# Designing a nanobody against a DUF4259 domain-containing protein

Target, a DUF4259 domain-containing protein from Actinomycetes: MGTWGTGPFDSDTAEDFLDELEERPASQRVAVIENTFRAAIEAAGSPNAPVLPEEVVAAAAVVAANVPAGSSFSWNEEYPDITEWLMKPIMPDLALTAIRALEMTLPADGWFWRSWVDAGEREEAQATIDSLRSVLRLVGES

Starting nanobody, numbered sequentially along the chain: DVQLQESGGGLVQAGGSLRLSCAASGSISSFFLMGWWRQAPGKEREFVARILGGGSTYLADSVKGRFTISIDSAENTLALQMNRLKPEDTAVYYCFAYESGLYWGQGTQVTVSS

This is the structural model for those sequences.
Amino acid sequence: MGTWGTGPFDSDTAEDFLDELEERPASQRVAVIENTFRAAIEAAGSPNAPVLPEEVVAAAAVVAANVPAGSSFSWNEEYPDITEWLMKPIMPDLALTAIRALEMTLPADGWFWRSWVDAGEREEAQATIDSLRSVLRLVGES
Amino acid sequence: DVQLQESGGGLVQAGGSLRLSCAASGSISSFFLMGWWRQAPGKEREFVARILGGGSTYLADSVKGRFTISIDSAENTLALQMNRLKPEDTAVYYCFAYESGLYWGQGTQVTVSS
């Protein structure tokens, strides 16, 4: 995998994923996002790992953009209508699944974080993930 | 109910080529994301390549320039063309795809001898 920037949409991988998601009918987007998370969760320790970390993060960021606490993140400006991409309300089960997918894909002491060259950029990327989880917890705990 | 079936695996000498195919019972071009992962014995799974429904591709750095992922619409298959194979490419290769459902195959063995 190549390196990606500190925001959830800062890699070619994330951008390609979101561009394809944007082209899908709105009625299909939640299922695609849920399947992205389920694929990541099922693949923990398994040979069937069909999704990239950047795609899991991008999908989580779409969910976060569609709840009130996450609708004003600055990176949402890269996709102007992203706050309207998903049918509302966002169900708690989807938010909890997103959190679990992030944790399984990006363990705090895992290889993905150790591969970063610049420690400052790594810390910013970790803070981005923490922000997403915090927003998602507000929905998952309701 | 979609089924994915891999084929094309086998034994090949280093420097050789193989073409893996993944057949689907439904229209393969309708999936959001399709791709290939591999796992060598005693190692963690490794991403190989994926293609989005719109045609955008991404390949792992370890296979760039050697592998090509594509959709063969006439055969309704996802393909992985593997050239200049190395012993390090030895693994079970898994096809996957999703849109409204999540699907994967049982895997096909690729063995590259020196």
């Amino acid at each position: 995998m190549g390196t990606w920037g500190t925001g959830p949409f800062d890699s070619d991988t994330a951008e390609d994923f979101l561009d394809e998601l944007e082209e899908r009918p709105a009625s299909q987007r939640v299922a695609v996002i849920e399947n992205t998370f389920r694929a990541a969760i099922e693949a923990a320790g398994s040979p069937n790992a069909p999704v990239l970390p950047e795609e899991v993060v991008a999908a989580a960021a779409v969910v976060a953009a569609n709840v009130p606490a996450g609708s004003s993140f600055s990176w949402n400006e890269e996709y102007p209508d992203i706050t309207e991409w998903l049918m509302k309300p966002i169900m708690p089960d989807l938010a909890l699944t997103a959190i679990r997918a992030l944790e399984m894909t990006l363990p705090a002491d895992g290889w993905f974080w150790r591969s970063w060259v610049d420690a400052g950029e790594r810390e910013e990327a970790q803070a981005t993930i923490d922000s997403l989880r915090s927003v998602l917890r507000l929905v998952g705990e309701s | 109910d979609v089924q994915l079936q891999e084929s094309g695996g086998g034994l090949v000498q280093a420097g050789g080529s193989l073409r893996l195919s993944c057949a689907a019972s439904g229209s393969i071009s309708s999936f959001f994301l399709m791709g290939w992962w591999r796992q060598a014995p005693g190692k963690e799974r490794e991403f190989v390549a994926r293609i989005l429904g719109g045609g955008s591709t991404y390949l792992a750095d370890s296979v760039k320039g050697r592998f090509t992922i594509s959709i063969d619409s006439a055969e309704n298959t996802l393909a992985l063309q593997m050239n200049r194979l190395k012993p390090e490419d030895t693994a079970v290769y898994y096809c996957f795809a999703y849109e409204s459902g999540l699907y994967w195959g049982q895997g096909t063995q690729v063995t590259v001898s020196s």

All structures and outcomes here were predicted rather than measured, and real binding may differ.

## Step 1: p.Arg50Asn and p.Leu102Gln

The variant carrying p.Arg50Asn and p.Leu102Gln was predicted to engage the target far less strongly than the starting design did. Binder Arg50, in CDR2, had formed a salt bridge with target Glu55, while Leu102, in CDR3, had rested against target Ala39. The variant could not be placed reliably, so its contacts were unknown. Losing the charge pair was a plausible cause, but this step could not separate the substitutions, and both were dropped.

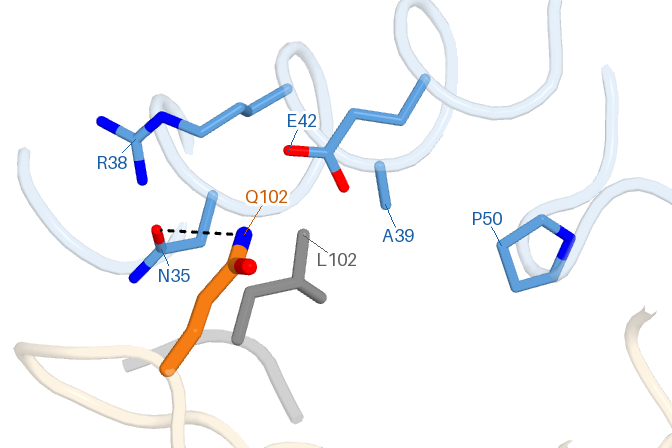
Binder p.Leu102Gln, with the old side chain gray, the new one orange, and target Asn35, Arg38, Ala39, Glu42 and Pro50 blue. Dashes in these pictures mark polar contacts in a single prediction; the description keeps to bonds found in a majority of the models.

## Step 2: p.Tyr58Leu and p.Tyr98Ile

For p.Tyr58Leu with p.Tyr98Ile, predicted binding was higher than for the starting design. In CDR2, Leu58 lay against target Leu52, as the tyrosine had. In CDR3, Tyr98 had contacted target Asn35, Thr36 and Val51, with a hydrogen bond to Thr36, whereas Ile98 kept only Asn35. Binder Glu99 also lost its bonds to target Arg24 and Asn35. These losses did not explain the gain, but the pair was carried forward.

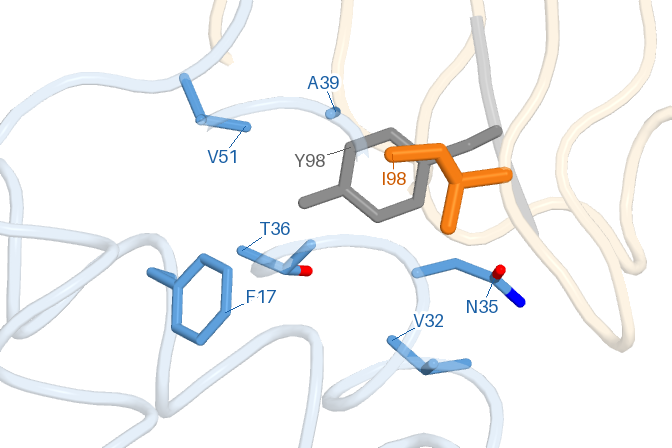
Binder p.Tyr98Ile among target Phe17, Val32, Asn35, Thr36, Ala39 and Val51.

## Step 3: p.Phe31Leu

The substitution p.Phe31Leu improved modelled binding over the best design so far. This CDR1 position hydrogen-bonded to target Arg24 before and after, using its backbone, which needs no aromatic ring. Binder Glu99 regained its salt bridge with the same arginine, so the benefit may have been indirect. Leu31 was kept.

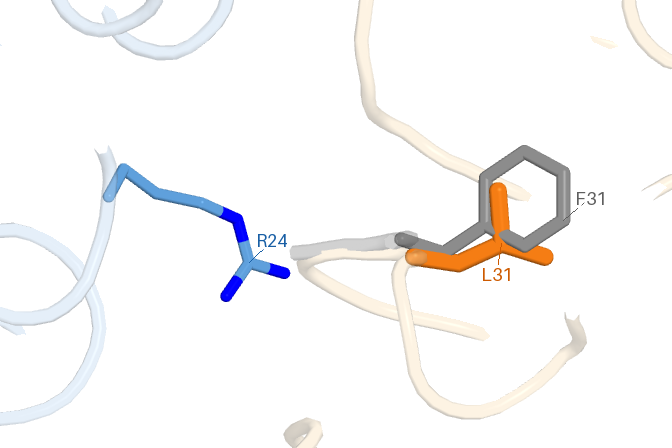
Binder p.Phe31Leu beside target Arg24.

## Step 4: p.Glu99Lys

Binding was computed for p.Glu99Lys, which hurt it relative to the best design so far. Binder Glu99 had made a salt bridge with target Arg24 and a backbone hydrogen bond to target Asn35. Lys99 only grazed target Gln28, Ala31, Val32 and Asn35, and binder Leu31 and Leu102 lost contacts too. A positive charge probably sat poorly near the target's arginine. Glu99 stayed.

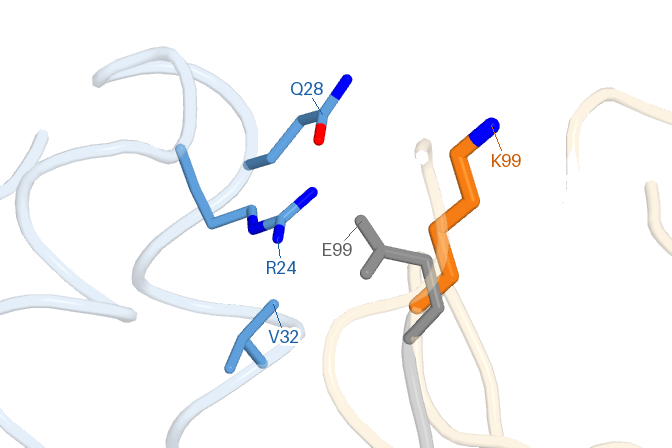
Binder p.Glu99Lys with target Arg24, Gln28 and Val32.

## Step 5: p.Leu31Ile

It seemed that p.Leu31Ile left predicted affinity about where it was. The backbone hydrogen bond from binder Leu31 to target Arg24 gave way to faint contact with target Glu20 and Arg24, suggesting that this bond contributed little. The best design so far kept Leu31.

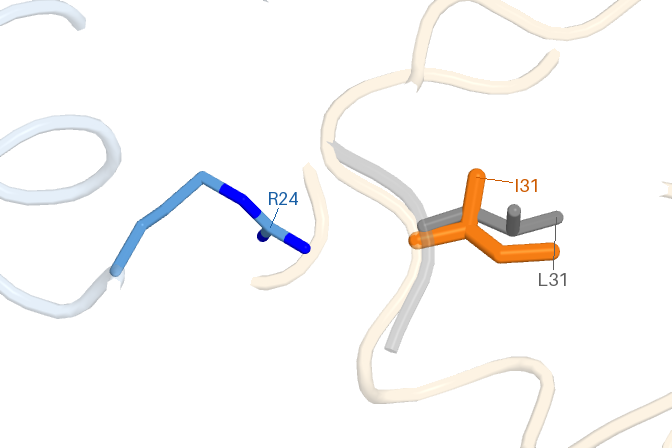
Binder p.Leu31Ile next to target Arg24.

## Step 6: p.Leu33Tyr

The p.Leu33Tyr variant was expected to engage the target about as strongly as the best design so far did. In CDR1, Leu33 had only brushed target Pro50 and Val51. The larger tyrosine reached target Phe17, Val51 and Glu55, and hydrogen-bonded to Glu55 and the Pro50 backbone. Binder Leu52 and Leu58 gained contacts too, but framework Phe47 lost its hold on target Ala49 and Pro50. Gains and losses may have cancelled, and the substitution was not kept.

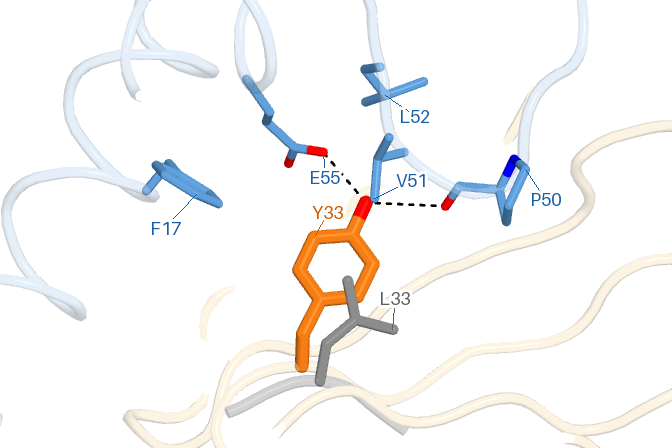
Binder p.Leu33Tyr with target Phe17, Pro50, Val51, Leu52 and Glu55.

## Step 7: p.Glu99Asp and p.Ser100Val

For p.Glu99Asp with p.Ser100Val, modelled binding was higher than for the best design so far. In CDR3, the shorter Asp99 gave up the salt bridge with target Arg24 but kept the backbone hydrogen bond to target Asn35. Binder Ser100 had made little contact, whereas Val100 settled against target Gln28 and Ala31 and bonded to Asn35 through its own backbone. Binder Ile98 also reached target Ala39. Added nonpolar packing on this helix may have outweighed the lost salt bridge, though neither substitution was tested alone. Both were carried forward.

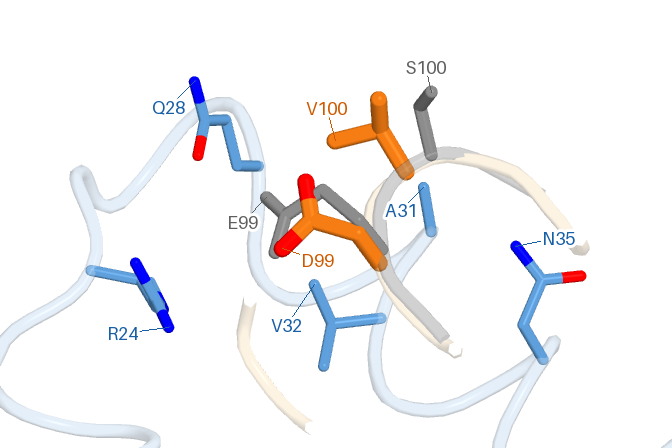
Binder p.Glu99Asp and p.Ser100Val with target Arg24, Gln28, Ala31, Val32 and Asn35.

## Step 8: p.Leu31Ile and p.Leu102Gln

Together, p.Leu31Ile and p.Leu102Gln hardly moved predicted binding from that of the best design so far. Either residue at binder position 31 merely skimmed target Glu20 and Arg24. Binder Gln102 preserved the leucine's packing against target Asn35 and added a hydrogen bond to its backbone, while binder Ile98 lost target Ala39. Neither substitution was kept.

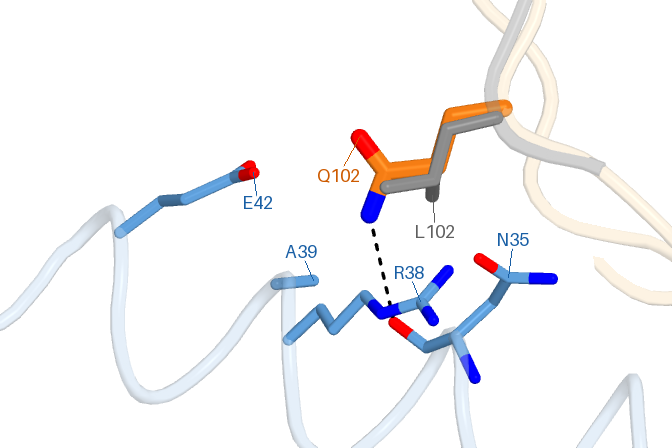
Binder p.Leu102Gln near target Asn35, Arg38, Ala39 and Glu42.

## Step 9: p.Arg50Asn and p.Asp99Ala

Binding was modelled for p.Arg50Asn with p.Asp99Ala, which hurt it badly relative to the best design so far. Binder Arg50 had leaned on target Pro50 and paired with target Glu55, but the short, neutral Asn50 offered only a hydrogen bond to the Pro50 backbone. Binder Ala99 retained the backbone bond to target Asn35. Elsewhere, framework contacts rearranged and binder Ser30 lost its bond to target Arg24. As in step 1, removing Arg50 was the likelier cause, though it was not isolated. The pair was discarded.

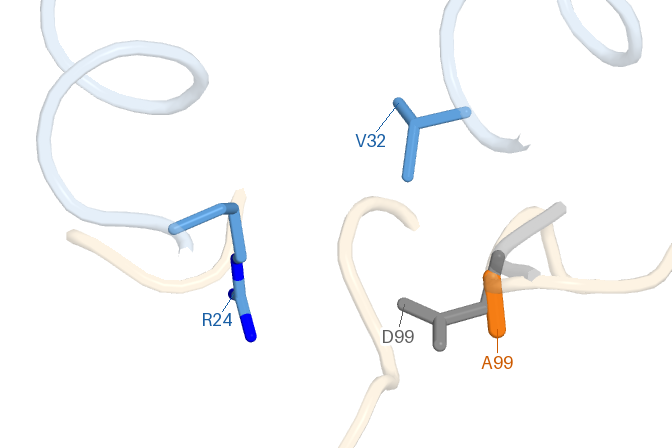
Binder p.Asp99Ala with target Arg24 and Val32.

## Step 10: p.Phe32Ser and p.Gly54Asp

It appeared that p.Phe32Ser with p.Gly54Asp left computed affinity far below that of the best design so far. In CDR1, Phe32 had nestled among target Phe17, Glu20, Leu21, Arg24 and Val32. Serine hydrogen-bonded to Glu20 and Arg24 but could not fill that partly hydrophobic site. In CDR2, Gly54 had made a backbone hydrogen bond to target Glu20, whereas Asp54 put a negative charge near target Asp16. Lost packing, repulsion or both could have been responsible, and neither substitution was retained.

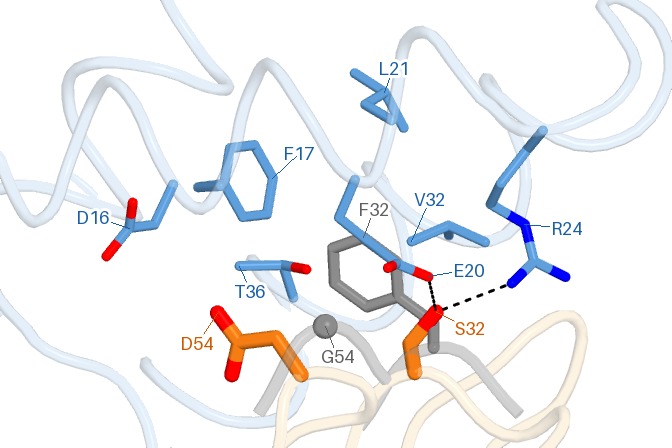
Binder p.Phe32Ser and p.Gly54Asp with target Asp16, Phe17, Glu20, Leu21, Arg24 and Val32.

## Step 11: p.Arg50Glu and p.Asp99Ala

The variant with p.Arg50Glu and p.Asp99Ala was predicted to engage the target much less strongly than the best design so far did. Binder Arg50 had paired with target Glu55, and the Asp99 backbone with target Asn35. No dependable arrangement emerged for the variant, so repulsion between binder Glu50 and target Glu55 remained an inference. Both substitutions were dropped.

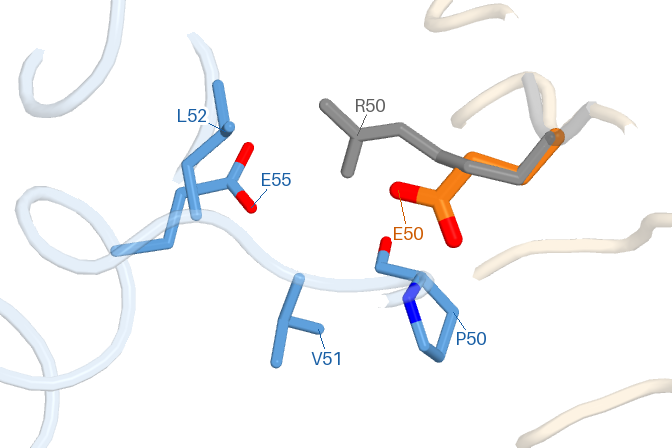
Binder p.Arg50Glu, laid onto the earlier design's pose, with target Pro50, Val51, Leu52 and Glu55.

## Step 12: p.Ile98Asp and p.Gly101Pro

For p.Ile98Asp with p.Gly101Pro, expected binding was far lower than for the best design so far. Binder Asp98 traded the isoleucine's packing against target Asn35 and Ala39 for a hydrogen bond to Asn35. Binder Gly101 had lightly touched that asparagine, while Pro101 made no lasting contact. Binder Asp99 lost its backbone bond, and binder Arg50 and Phe96 came off target Pro50. Burying a charge or stiffening CDR3 with proline may have disturbed the loop. The pair was set aside.

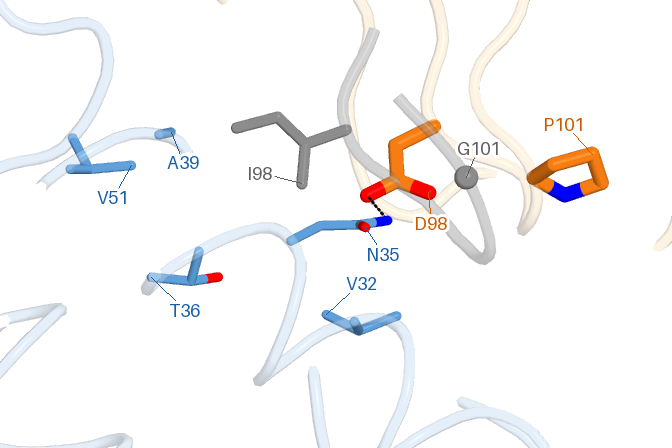
Binder p.Ile98Asp and p.Gly101Pro with target Val32, Asn35, Thr36, Ala39 and Val51.

## Step 13: p.Leu102Gln

On its own, p.Leu102Gln did not appreciably move predicted binding. As in step 8, glutamine matched the leucine's packing against target Asn35 and bonded to its backbone, while binder Ile98 lost target Ala39. This tolerance pointed further toward p.Arg50Asn as the trouble in step 1. The best design so far kept Leu102.

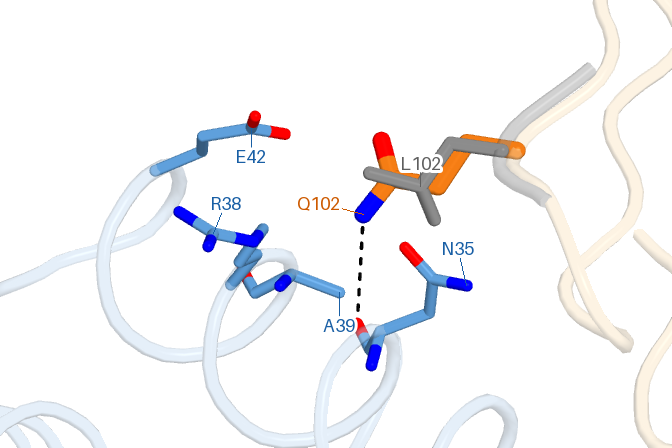
Binder p.Leu102Gln beside target Asn35, Arg38, Ala39 and Glu42.

## Step 14: p.Gly53Arg and p.Phe96Leu

Binding was computed for p.Gly53Arg with p.Phe96Leu, which weakened it relative to the best design so far. In CDR2, Gly53 had scarcely met target Glu20, whereas Arg53 formed salt bridges with target Glu20 and Glu23. In CDR3, Leu96 still contacted target Pro50. However, binder Arg50 lost that proline, and framework Ala60 and Asp61 lost target Asn48. The new charge pairs apparently did not compensate, and both substitutions were dropped.

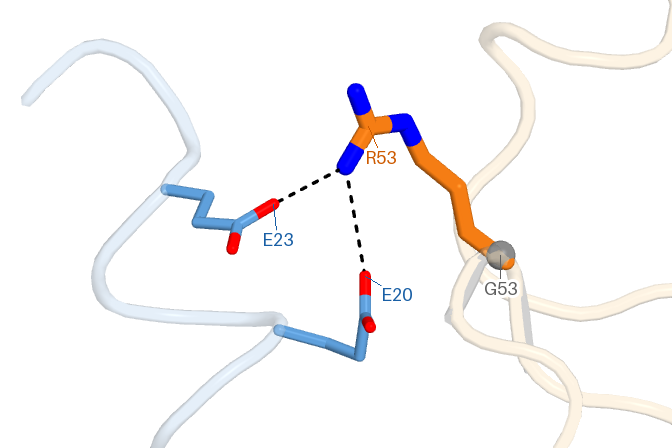
Binder p.Gly53Arg with target Glu20 and Glu23.

## Step 15: p.Leu52Gly and p.Leu102Ile

It seemed that p.Leu52Gly with p.Leu102Ile left predicted affinity far below that of the best design so far. Binder Leu52 had lightly touched target Asp16, Phe17 and Glu55, and glycine made no stable contact. Binder Ile102 still met target Asn35, but binder Ser56 and Ile98 lost target Asp16 and Ala39, respectively. These modest changes did not fully explain the drop, although glycine may have loosened CDR2. Neither substitution was kept.

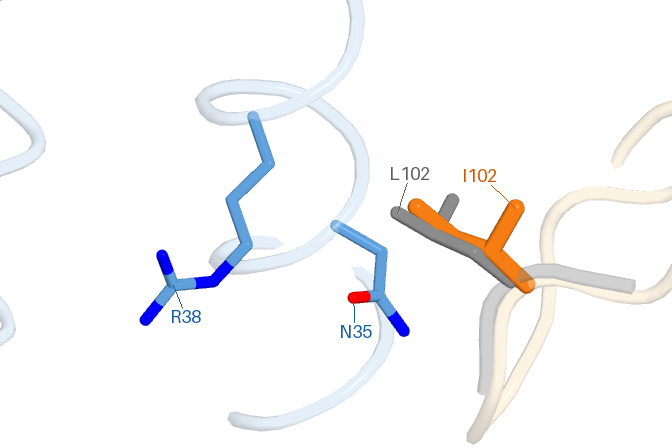
Binder p.Leu102Ile with target Asn35 and Arg38.

## The final design and what the predictions favored

The overall best design came from step 7 and carried p.Phe31Leu, p.Tyr58Leu, p.Tyr98Ile, p.Glu99Asp and p.Ser100Val. It was predicted to bind far better than the starting nanobody, with a confidently modelled interface.

Final sequence: DVQLQESGGGLVQAGGSLRLSCAASGSISSLFLMGWWRQAPGKEREFVARILGGGSTLLADSVKGRFTISIDSAENTLALQMNRLKPEDTAVYYCFAIDVGLYWGQGTQVTVSS

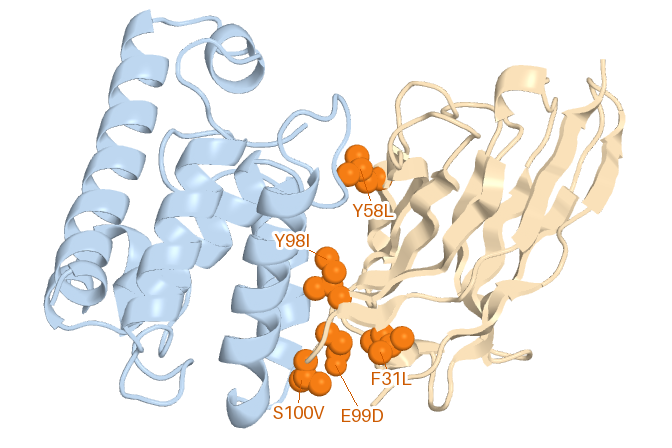
The final complex, with the target pale blue, the binder pale orange and the side chains that differ from the start as orange spheres.

The predictions favored a binder with aromatic Phe32 against the target patch around Phe17, Leu21 and Val32, and positive Arg50 paired with target Glu55. In CDR3, they favored branched, nonpolar Ile98 and Val100 along the target's Gln28 to Ala39 stretch, with backbone hydrogen bonds to target Asn35. Binder Trp37, Phe47 and Phe96 supplied aromatic packing around target Pro50, and binder Leu58 covered target Leu52. Binder position 31 accepted leucine or isoleucine, 33 leucine or tyrosine, and 102 leucine or glutamine.

The predictions disfavored lysine at binder position 99, near target Arg24. With less certainty, because these changes came in pairs, they also argued against replacing binder Arg50, shrinking binder Phe32 or Leu52, placing aspartate at 54 or 98 or proline at 101, and combining Arg53 with Leu96. Overall, they favored preserving nonpolar packing and the charge pair with target Glu55 over adding new polar contacts.